# A nanobody against a response regulatory domain-containing protein: changes at the binding face

The target was a bacterial response regulatory domain-containing protein, possibly one domain of a longer chain. Residues are numbered sequentially along each chain shown.

Target sequence: MKINEDVLLSIPNLLLGEHIKVSLNATGYEVEHVEPKDVPERISEKKWDFVIVDLGAQNPKSIDKFPDLPQSIKTIGLVTHRDARIIPVWKKKGFNCVFRADFFNDPGKFLFPEDG

Starting nanobody sequence, the first parent sequence: QVQLQESGGGLVQAGGSLRLSCAASGNVSRIVISGWYRQAPGKEREFVASIANSGRTVYADSVKGRFTISRDNAKNTVYLQMNSLKPEDTAVYYCAVLYRYSRFSDDETDYWGQGTQVTVSS

A model of the two together, with the target as the first chain:
């Protein structure tokens, strides 16, 4: 029986992506990094406990390919101020949208909110 | 723009120590994450350690307890203190930073140093 939580991570920036992946692995998560183009398919192929996606790297035309994420899944969707008009659409899909600039400054604040 | 200059590499016997430095110049206030990667001959580049603006540090499992990443903001320099070095730590070590183009924009890019050779003899 698997006891680690499964994470879908899609952050194409190498430094940020590795920083997040290793942070999560250190707390017992099993992290799979997925390229932006593959996220719509991969997010539906497995039951995920935590989904972290840089939504600013997603093709806006791919939004309809995303499933509606259940409320039981932890989510973080990284968004930019340039994408303000589509943020409500991503929220409706089930993403907890966080501005990239806020996330960059302290990723741990959003990943591990109980720790402070 | 940012330029990165690594230093501190060299030849060391197993069990020894080295400290790598990565001095940043240019628009250094735009750096939000700094880190170290390494590439051994015939292998893919791998993550070693990173430090976010918050001070939060992250380490690859292979280096935990032996390596320490730190930052001196007055010198705009990131360090990698490498202790208890092993022959498998032999690699070219690259400094890299996540750079934000503007304080009013969420756009970013990575800048990489040229690399510094670390050789650990048995």
């Amino acid at each position: 029986m698997k006891i680690n939580e499964d994470v879908l991570l899609s952050i194409p920036n190498l430094l940020l992506g590795e920083h997040i992946k290793v942070s999560l692995n250190a707390t017992g998560y099993e992290v799979e990094h997925v390229e932006p183009k593959d996220v719509p398919e991969r997010i539906s192929e497995k039951k995920w406990d935590f989904v972290i996606v840089d939504l600013g790297a997603q093709n806006p035309k791919s939004i309809d390919k995303f499933p509606d994420l259940p409320q039981s899944i932890k989510t973080i969707g990284l968004v930019t101020h340039r994408d303000a008009r589509i943020i409500p659409v991503w929220k409706k899909k089930g993403f907890n949208c966080v501005f990239r600039a806020d996330f960059f400054n302290d990723p741990g604040k959003f990943l591990f909110p109980e720790d402070g | 723009q940012v330029q990165l200059q690594e230093s501190g590499g060299g030849l060391v016997q197993a069990g020894g120590s080295l400290r790598l430095s990565c001095a940043a110049s240019g628009n250094v206030s735009r750096i939000v994450i700094s880190g170290w990667y390494r590439q051994a001959p015939g292998k893919e580049r791998e993550f070693v350690a990173s430090i976010a603006n918050s001070g939060r540090t992250v380490y690859a499992d292979s280096v935990k307890g032996r390596f320490t990443i730190s930052r001196d903001n007055a010198k705009n320099t990131v360090y990698l203190q490498m202790n208890s070095l092993k022959p498998e730590d032999t690699a070219v070590y690259y400094c890299a930073v996540l750079y934000r183009y503007s304080r009013f924009s969420d756009d970013e890019t990575d800048y990489w140093g040229q690399g510094t050779q670390v050789t650990v003899s048995s």

Every structure and every effect on binding described here was computed with a structure prediction model, not measured, and may not reflect real binding.

## N to T at position 53 and V to T at position 58

The first candidate carried N to T at position 53 and V to T at position 58, both in CDR2. Affinity class for the pair: compromised, by a large predicted margin. In the parent sequence, the binder's V58 lay against H19, V22 and S23 of the target, while N53 had no lasting contact with it. The model could not place the candidate reliably, so no new contacts can be described for either threonine. One possible reason is that T58 brought a polar hydroxyl to a spot beside the target's greasy V22, though the two changes were not separated. The parent sequence was kept.

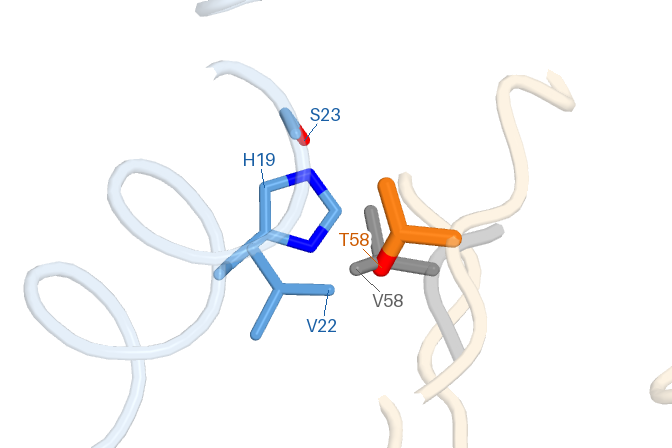
The V to T change at binder position 58, with the old side chain in gray, the new one in orange and target residues H19, V22 and S23 in blue. Here and below, any dashes link polar atoms that lie close in one sampled model; the description keeps to bonds found in a majority of the models.

## E to K at position 108 and D to F at position 110

This candidate combined E to K at position 108 with D to F at position 110, both in CDR3. Logged as a pair, they were predicted to worsen affinity for the target severely. Binder E108 had formed a salt bridge with the target's R100 and rested against its F104, although it also sat near the target's D54, a like charge. Binder D110 had hydrogen-bonded to the target's N13. The model gave no dependable placement for the candidate, so the fate of these contacts is unknown. The lysine probably set a positive charge facing the positive R100, but the share of each change cannot be told. The parent sequence stayed as it was.

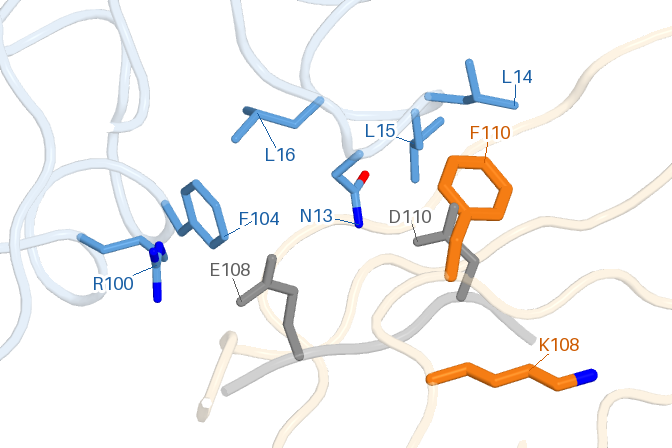
The E to K change at binder position 108 and the D to F change at position 110, with target residues N13, L14, L15, L16, R100 and F104.

## V to A at position 58

Here a single CDR2 change was made, V to A at position 58. For binding to the target, it was predicted to be beneficial, and it was carried forward into the parent sequence. Binder A58 still lay against the target's H19 and V22 but gave up S23. Nearby, binder I33 gained contact with the target's L15, and S50 came to rest against H19. There were costs in CDR3: A96 and L98 of the binder left L15, and the D106 side chain lost its hydrogen bond to the backbone of the target's A101. The smaller side chain may have let its neighbors settle closer while remaining nonpolar beside V22.

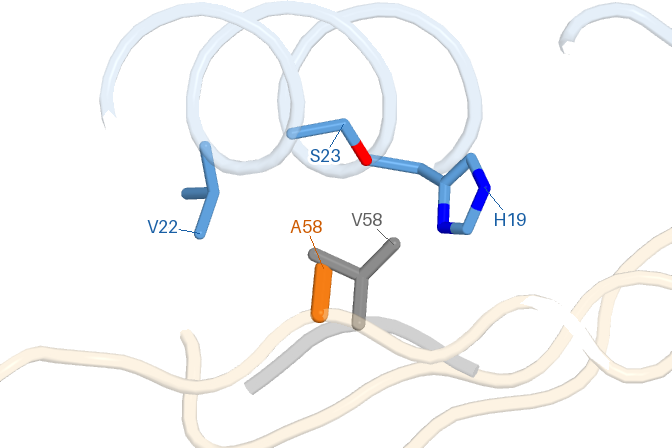
The V to A change at binder position 58, with target residues H19, V22 and S23.

## D to F at position 107

The next candidate had one CDR3 change, D to F at position 107. Affinity class for this change: compromised, according to the prediction. In the parent sequence, binder D107 formed a salt bridge with the target's R82. The phenylalanine still lay against R82, but it had no charge to offer. The likeliest explanation is that contact with the aromatic ring did not make up for the lost pairing of opposite charges. The parent sequence was retained.

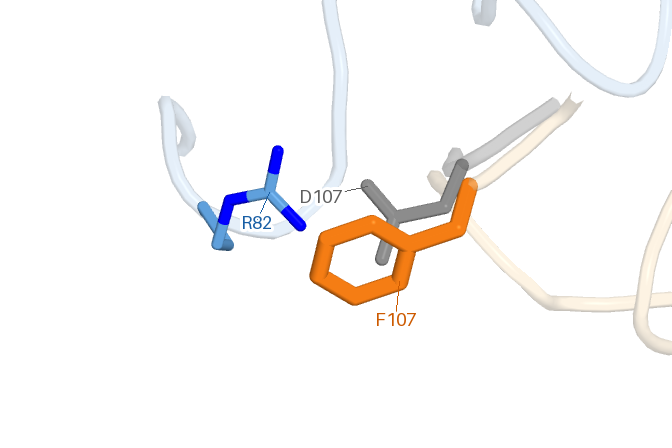
The D to F change at binder position 107, with target residue R82.

## S to N at position 105

This candidate carried S to N at position 105, in CDR3. Logged on its own, the change was predicted to leave affinity for the target about where it was. Binder S105 had only grazed the target's A101, and N105 only grazed R82 instead. One marginal contact was exchanged for another, and both side chains are small to medium-sized and polar, which probably explains the small effect. The change was not carried forward.

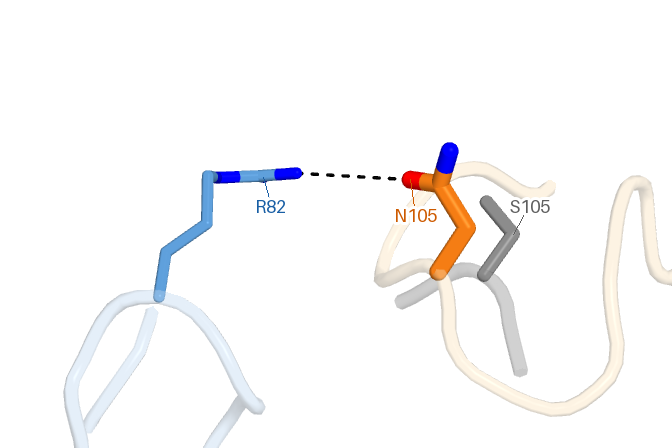
The S to N change at binder position 105, with target residue R82.

## V to P at position 97 and F to Y at position 104

Two CDR3 changes were made together, V to P at position 97 and F to Y at position 104. For binding to the target, the pair was predicted to be harmful, and heavily so. At the changed positions themselves little was lost: residue 97 made slight contact with the target's L15 before and after, and binder F104 had only brushed H81, a touch that Y104 gave up. The larger loss was at binder D106, which no longer reached T80 or hydrogen-bonded to the side chain and backbone of H81. New contacts appeared as well, including a hydrogen bond from Y37 to the backbone of L15, contact between L98 and L16, and a salt bridge between binder R103 and target D102. The losses at D106 probably outweighed these gains, but which change caused them is unresolved. The parent sequence was kept.

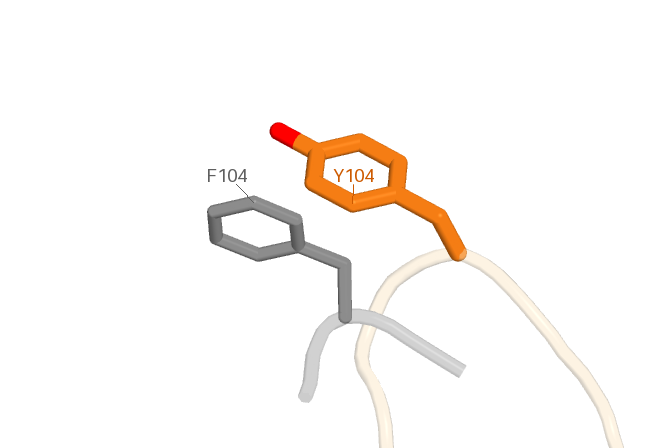
The F to Y change at binder position 104, where no target residue is close enough to be drawn.

## V to Y at position 32 and D to W at position 106

This candidate paired V to Y at position 32, in CDR1, with D to W at position 106, in CDR3. Affinity class for the pair: compromised, as modelled. Binder Y32 kept V32's contact with the target's F104 and added N105. Binder W106 lay against T80, H81 and R82, but the hydrogen bonds of D106 to H81 and to R100 were gone. Binder R100 also lost its hydrogen bond to the target's N105, while S54 and L98 gained contacts with the target's D106 and F104. The broad surface of tryptophan probably did not replace the lost hydrogen bonds, though the tyrosine may have contributed. The parent sequence stood.

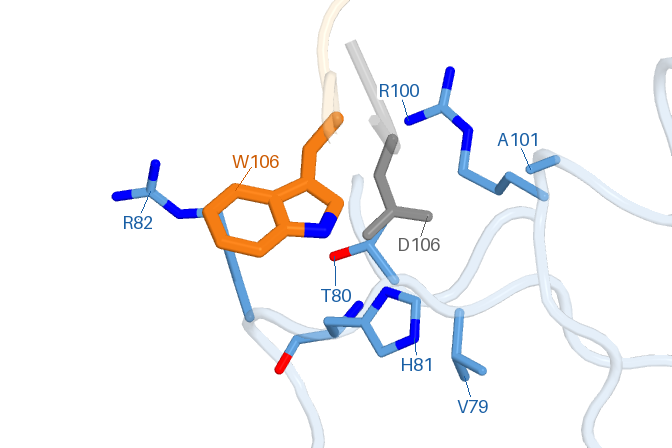
The D to W change at binder position 106, with target residues V79, T80, H81, R82, R100 and A101.

## A to D at position 52 and R to K at position 100

The changes here were A to D at position 52, in CDR2, and R to K at position 100, in CDR3. Logged together, they were predicted to improve affinity for the target, and both entered the parent sequence. Binder A52 had only grazed H19, whereas D52 hydrogen-bonded to H19 and lay against both H19 and P107. Binder K100 kept the hydrogen bond to N105 and gained contact with F104, at the cost of R100's bond to the backbone of A101. Binder D106 made a bond to that same backbone and touched the target's R100, and L98 reached F104. The new polar contact with H19 is a plausible source of the gain, but the two changes were never tested apart.

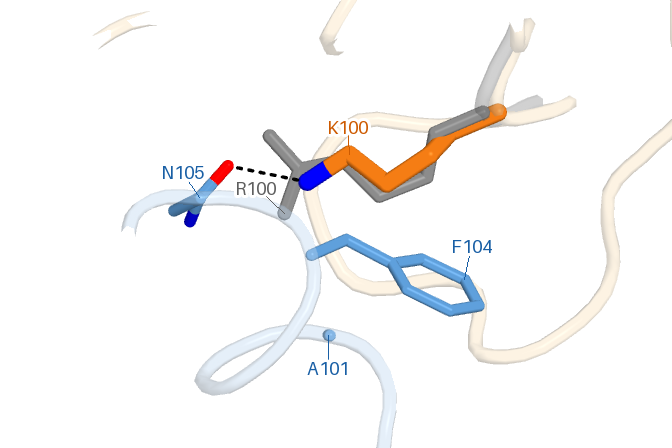
The R to K change at binder position 100, with target residues A101, F104 and N105.

## V to K at position 32 and L to V at position 98

This candidate joined V to K at position 32, in CDR1, to L to V at position 98, in CDR3. For binding to the target, the pair was predicted to be harmful. Binder K32 stayed against the target's F104 and hydrogen-bonded to N105, and V98 touched L15 as well as F104. In exchange, binder K100 lost both its contact with F104 and its hydrogen bond to N105, and D106 no longer rested against R100. The longer side chain at position 32 may have crowded K100 out of the patch they shared. The effect of V98 cannot be separated, and neither change was kept.

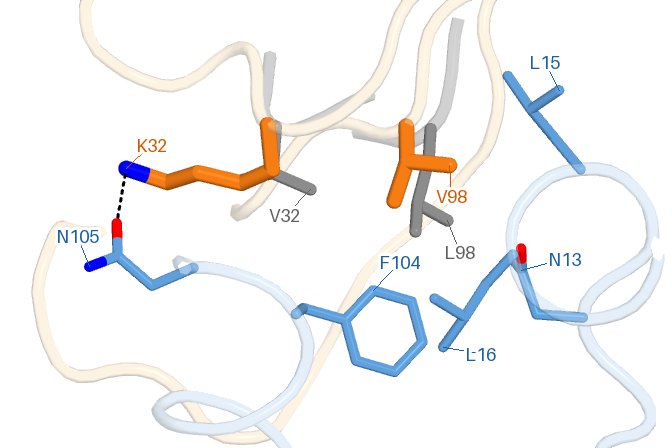
The V to K change at binder position 32 and the L to V change at position 98, with target residues N13, L15, L16, F104 and N105.

## V to L at position 97

A single CDR3 change followed, V to L at position 97. Affinity class for this change: unaltered, or nearly so, in the prediction. Valine and leucine alike made only slight contact with the target's L15. Elsewhere, binder R56 formed a salt bridge with the target's D115, while L98 lost F104 and D106 lost its contact with R100. These shifts may have offset one another. The parent sequence remained in place.

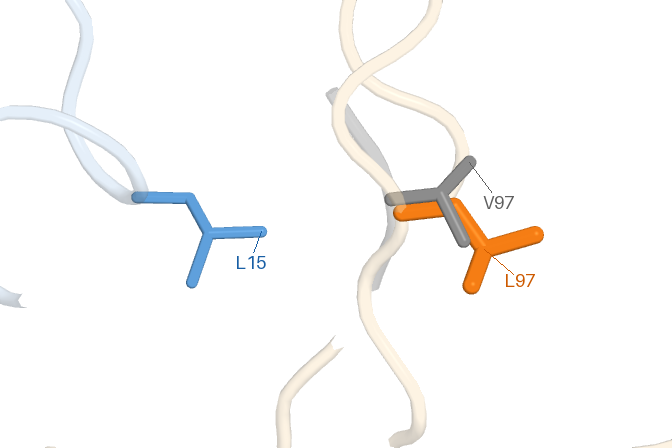
The V to L change at binder position 97, with target residue L15.

## V to L at position 32 and D to N at position 110

This candidate carried V to L at position 32, in CDR1, and D to N at position 110, in CDR3. Logged as a pair, they were predicted to worsen affinity for the target. Binder N110 kept D110's hydrogen bond to N13, so nothing visible was lost there. Binder L32 held on to F104 and added N105, but K100 again lost its contact with F104 and its hydrogen bond to N105, and D106 lost contact with R100. The extra bulk of leucine may have displaced K100, though this candidate alone could not assign the loss to one change. The parent sequence did not move.

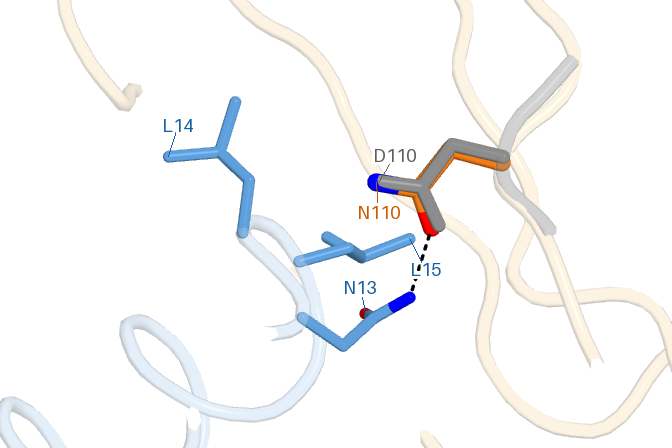
The D to N change at binder position 110, with target residues N13, L14 and L15.

## D to N at position 110

The same CDR3 change, D to N at position 110, was then made alone. For binding to the target, it was predicted to be inconsequential. Binder N110 hydrogen-bonded to N13 as D110 had, and binder R56 gained a salt bridge with D115. The result suggests that a polar side chain was enough at this position and that a negative charge was not needed. It also suggests that leucine at position 32 was behind most of the preceding candidate's loss. The change was not carried forward at this point.

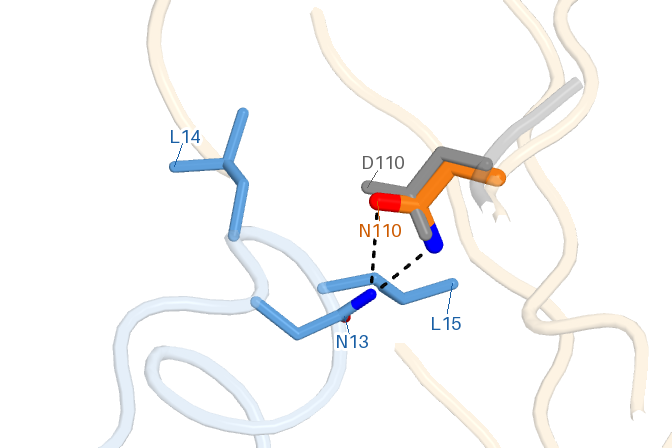
The D to N change at binder position 110 made alone, with target residues N13, L14 and L15.

## S to Q at position 50 and A to F at position 96

This candidate combined S to Q at position 50, in CDR2, with A to F at position 96, in CDR3. Affinity class for the pair: strongly compromised, by prediction. Binder S50 had hydrogen-bonded to the target's H19 and lain against it, while A96 had only grazed L15. The complex could not be modelled dependably, so the new contacts are unknown. Both replacements were much larger than the originals and may not have fitted, but their effects were not separated. The parent sequence was kept.

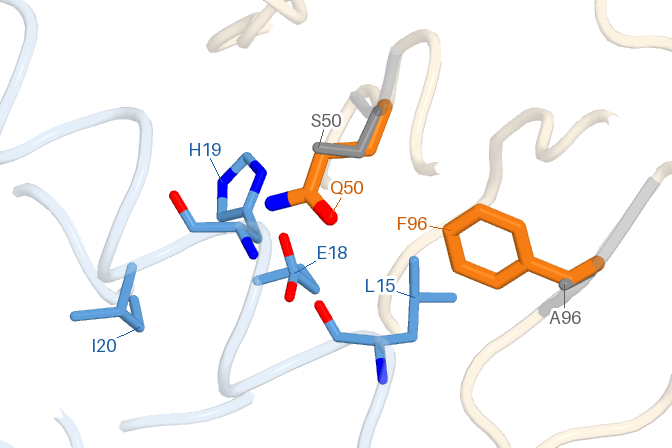
The S to Q change at binder position 50 and the A to F change at position 96, laid onto the earlier design's pose, with target residues L15, E18, H19 and I20.

## I to V at position 33 and T to L at position 57

Here I to V at position 33, in CDR1, was joined with T to L at position 57, in CDR2. Logged together, they were predicted to worsen affinity for the target. Binder I33 had rested against L15, L16 and H19, and the shorter V33 no longer reached L16. Binder T57 had no lasting contact, and L57 only grazed H19 and S23. Binder D52 also lost its contact with P107. The smaller nonpolar surface at position 33 may account for part of the drop, though L57 was not ruled out. Neither change was retained.

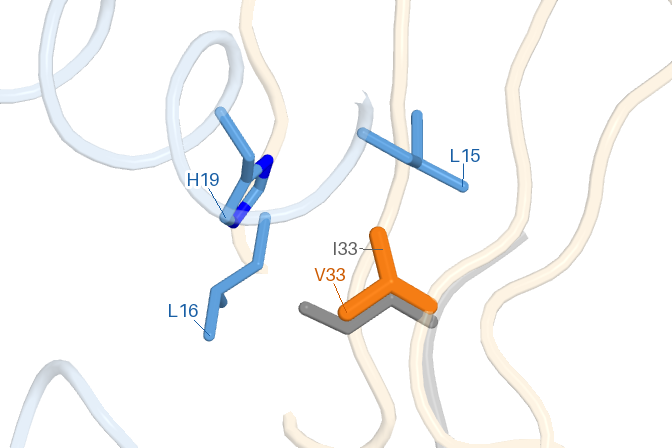
The I to V change at binder position 33, with target residues L15, L16 and H19.

## I to S at position 51 and A to R at position 58

Two CDR2 changes made up this candidate, I to S at position 51 and A to R at position 58. For binding to the target, the pair was predicted to be harmful, with a large drop. Binder I51 had only skimmed H19, while A58 rested against V22. No trustworthy placement was obtained for the candidate, so its contacts cannot be read. A long, charged arginine was probably a poor match for the nonpolar V22, although the serine may also have mattered. The parent sequence was unchanged.

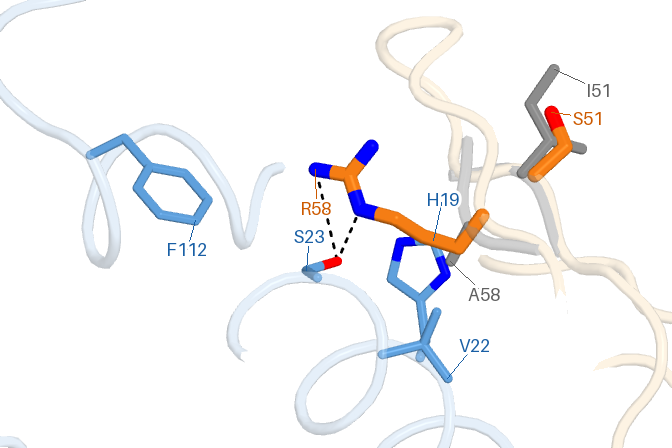
The A to R change at binder position 58 and the I to S change at position 51, with target residues H19, V22, S23 and F112.

## E to A at position 108 and D to N at position 110

This candidate brought together E to A at position 108 and D to N at position 110, both in CDR3. Affinity class for the pair: improved, as predicted, and both changes were carried forward. Binder A108 lost E108's salt bridge with the target's R100 but stayed against F104, and N110 kept the hydrogen bond to N13. Binder D107 now formed a salt bridge with R100, and binder F104 came to rest against H81. Some contacts were lost, namely L98 with F104 and D106 with R100 and the backbone of A101. Since D to N alone had made little difference, the gain probably depended on A108, perhaps because D107 took over the pairing with R100.

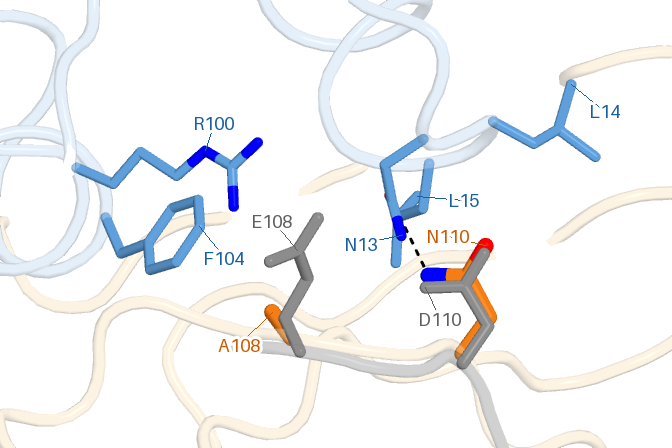
The E to A change at binder position 108 and the D to N change at position 110, with target residues N13, L14, L15, R100 and F104.

## T to S at position 57

One CDR2 change was made, T to S at position 57. Logged on its own, it was predicted to maintain affinity for the target at about the same level. Binder T57 had only grazed S23, and S57 made no lasting contact at all. So little was at stake at this position that losing a methyl group probably mattered little. The parent sequence was retained.

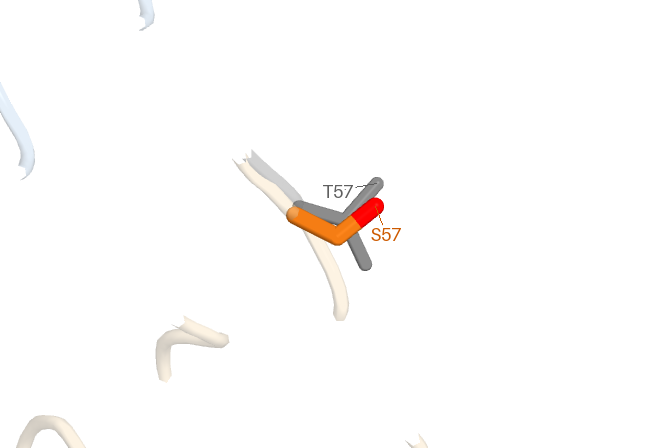
The T to S change at binder position 57, where no target residue is close enough to be drawn.

## S to V at position 50 and L to G at position 98

This candidate carried S to V at position 50, in CDR2, and L to G at position 98, in CDR3. For binding to the target, the pair was predicted to be harmful, and severely so. Binder V50 lay against L15 and H19 but lost S50's hydrogen bond to H19. Binder G98 gave up L98's contact with L16 and only grazed L15 and F104, and binder F104 drew away from H81. Valine has no polar group with which to restore the bond to H19, which may explain part of the loss; the glycine's share is unknown. The parent sequence was kept.

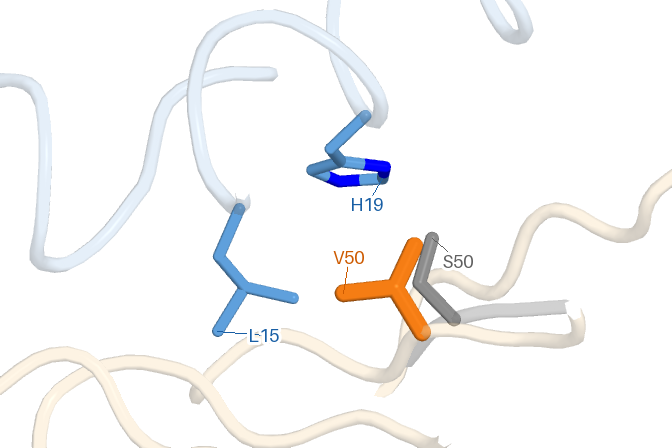
The S to V change at binder position 50, with target residues L15 and H19.

## S to I at position 105 and D to M at position 106

The last candidate paired S to I at position 105 with D to M at position 106, both in CDR3. Affinity class for the pair: compromised, with a large predicted loss. Binder I105 lay against H81 and hydrogen-bonded to it through its own backbone. Binder M106, however, touched F99 and A101 in place of T80 and H81, and all of D106's hydrogen bonds to H81 and R100 disappeared. Binder F104 also left H81, while Y37 gained a bond to the backbone of L14 and L98 gained contact with F104. The nonpolar methionine side chain probably could not stand in for the acid, although I105 was not tested alone. The parent sequence remained.

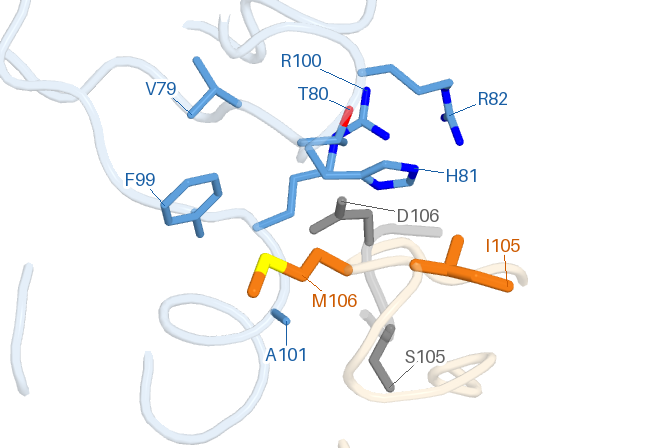
The D to M change at binder position 106 and the S to I change at position 105, with target residues V79, T80, H81, R82, F99, R100 and A101.

## The final sequence

The best design overall was the candidate that introduced A108 and N110 on top of D52, A58 and K100. Its predicted affinity was far better than that of the starting nanobody, and the model placed it with confidence.

Final nanobody sequence: QVQLQESGGGLVQAGGSLRLSCAASGNVSRIVISGWYRQAPGKEREFVASIDNSGRTAYADSVKGRFTISRDNAKNTVYLQMNSLKPEDTAVYYCAVLYKYSRFSDDATNYWGQGTQVTVSS

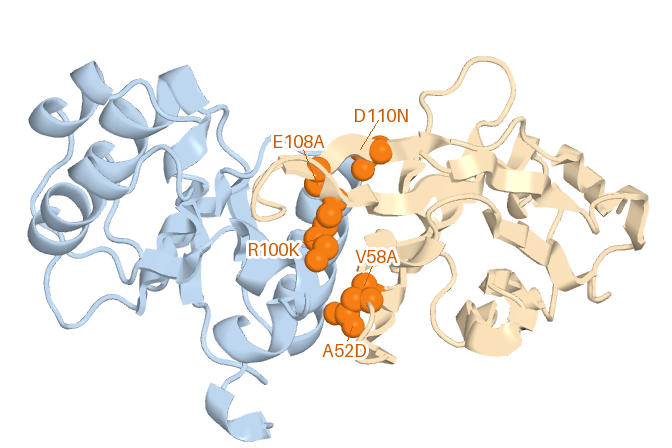
The whole final complex, with the target in pale blue, the binder in pale orange and the side chains that differ from the start shown as orange spheres.

## What this target wants from a binder

The predictions favored a small, nonpolar residue at binder position 58, against the target's V22. Alanine did better than valine there, while threonine and arginine appeared only in candidates that fared much worse. Beside it, S50 and D52 both hydrogen-bonded to H19. Both replacements of S50 came with large losses, though always alongside a second change, and the benefit of D52 was seen only together with K100.

In CDR1, the predictions favored I33 against L15, L16 and H19, and a compact valine at position 32. Tyrosine, lysine and leucine at position 32 each touched F104, yet in every case residue 100 of the binder lost its hydrogen bond to N105. The framework residues Y37, F47 and W112 completed the nonpolar contact with the helix around L14 to V22, but were never varied.

In CDR3, acids suited the strand end and loop around H81, R82 and R100. D106 supplied a cluster of hydrogen bonds that neither tryptophan nor methionine reproduced, and D107 offered charge pairing that phenylalanine could not. Position 108 appeared to need no charge, and alanine was favored there. Position 110 needed only a polar group able to hydrogen-bond to N13, since aspartate and asparagine performed alike. Positions 57, 97 and 105 tolerated modest single changes with little effect.

The predictions therefore advised against bulk or charge at position 58, larger residues at position 32, a positive charge facing R100 from position 108, and any loss of the acids at positions 106 and 107. Several of these warnings rest on paired changes, so they remain expectations to be tested one residue at a time.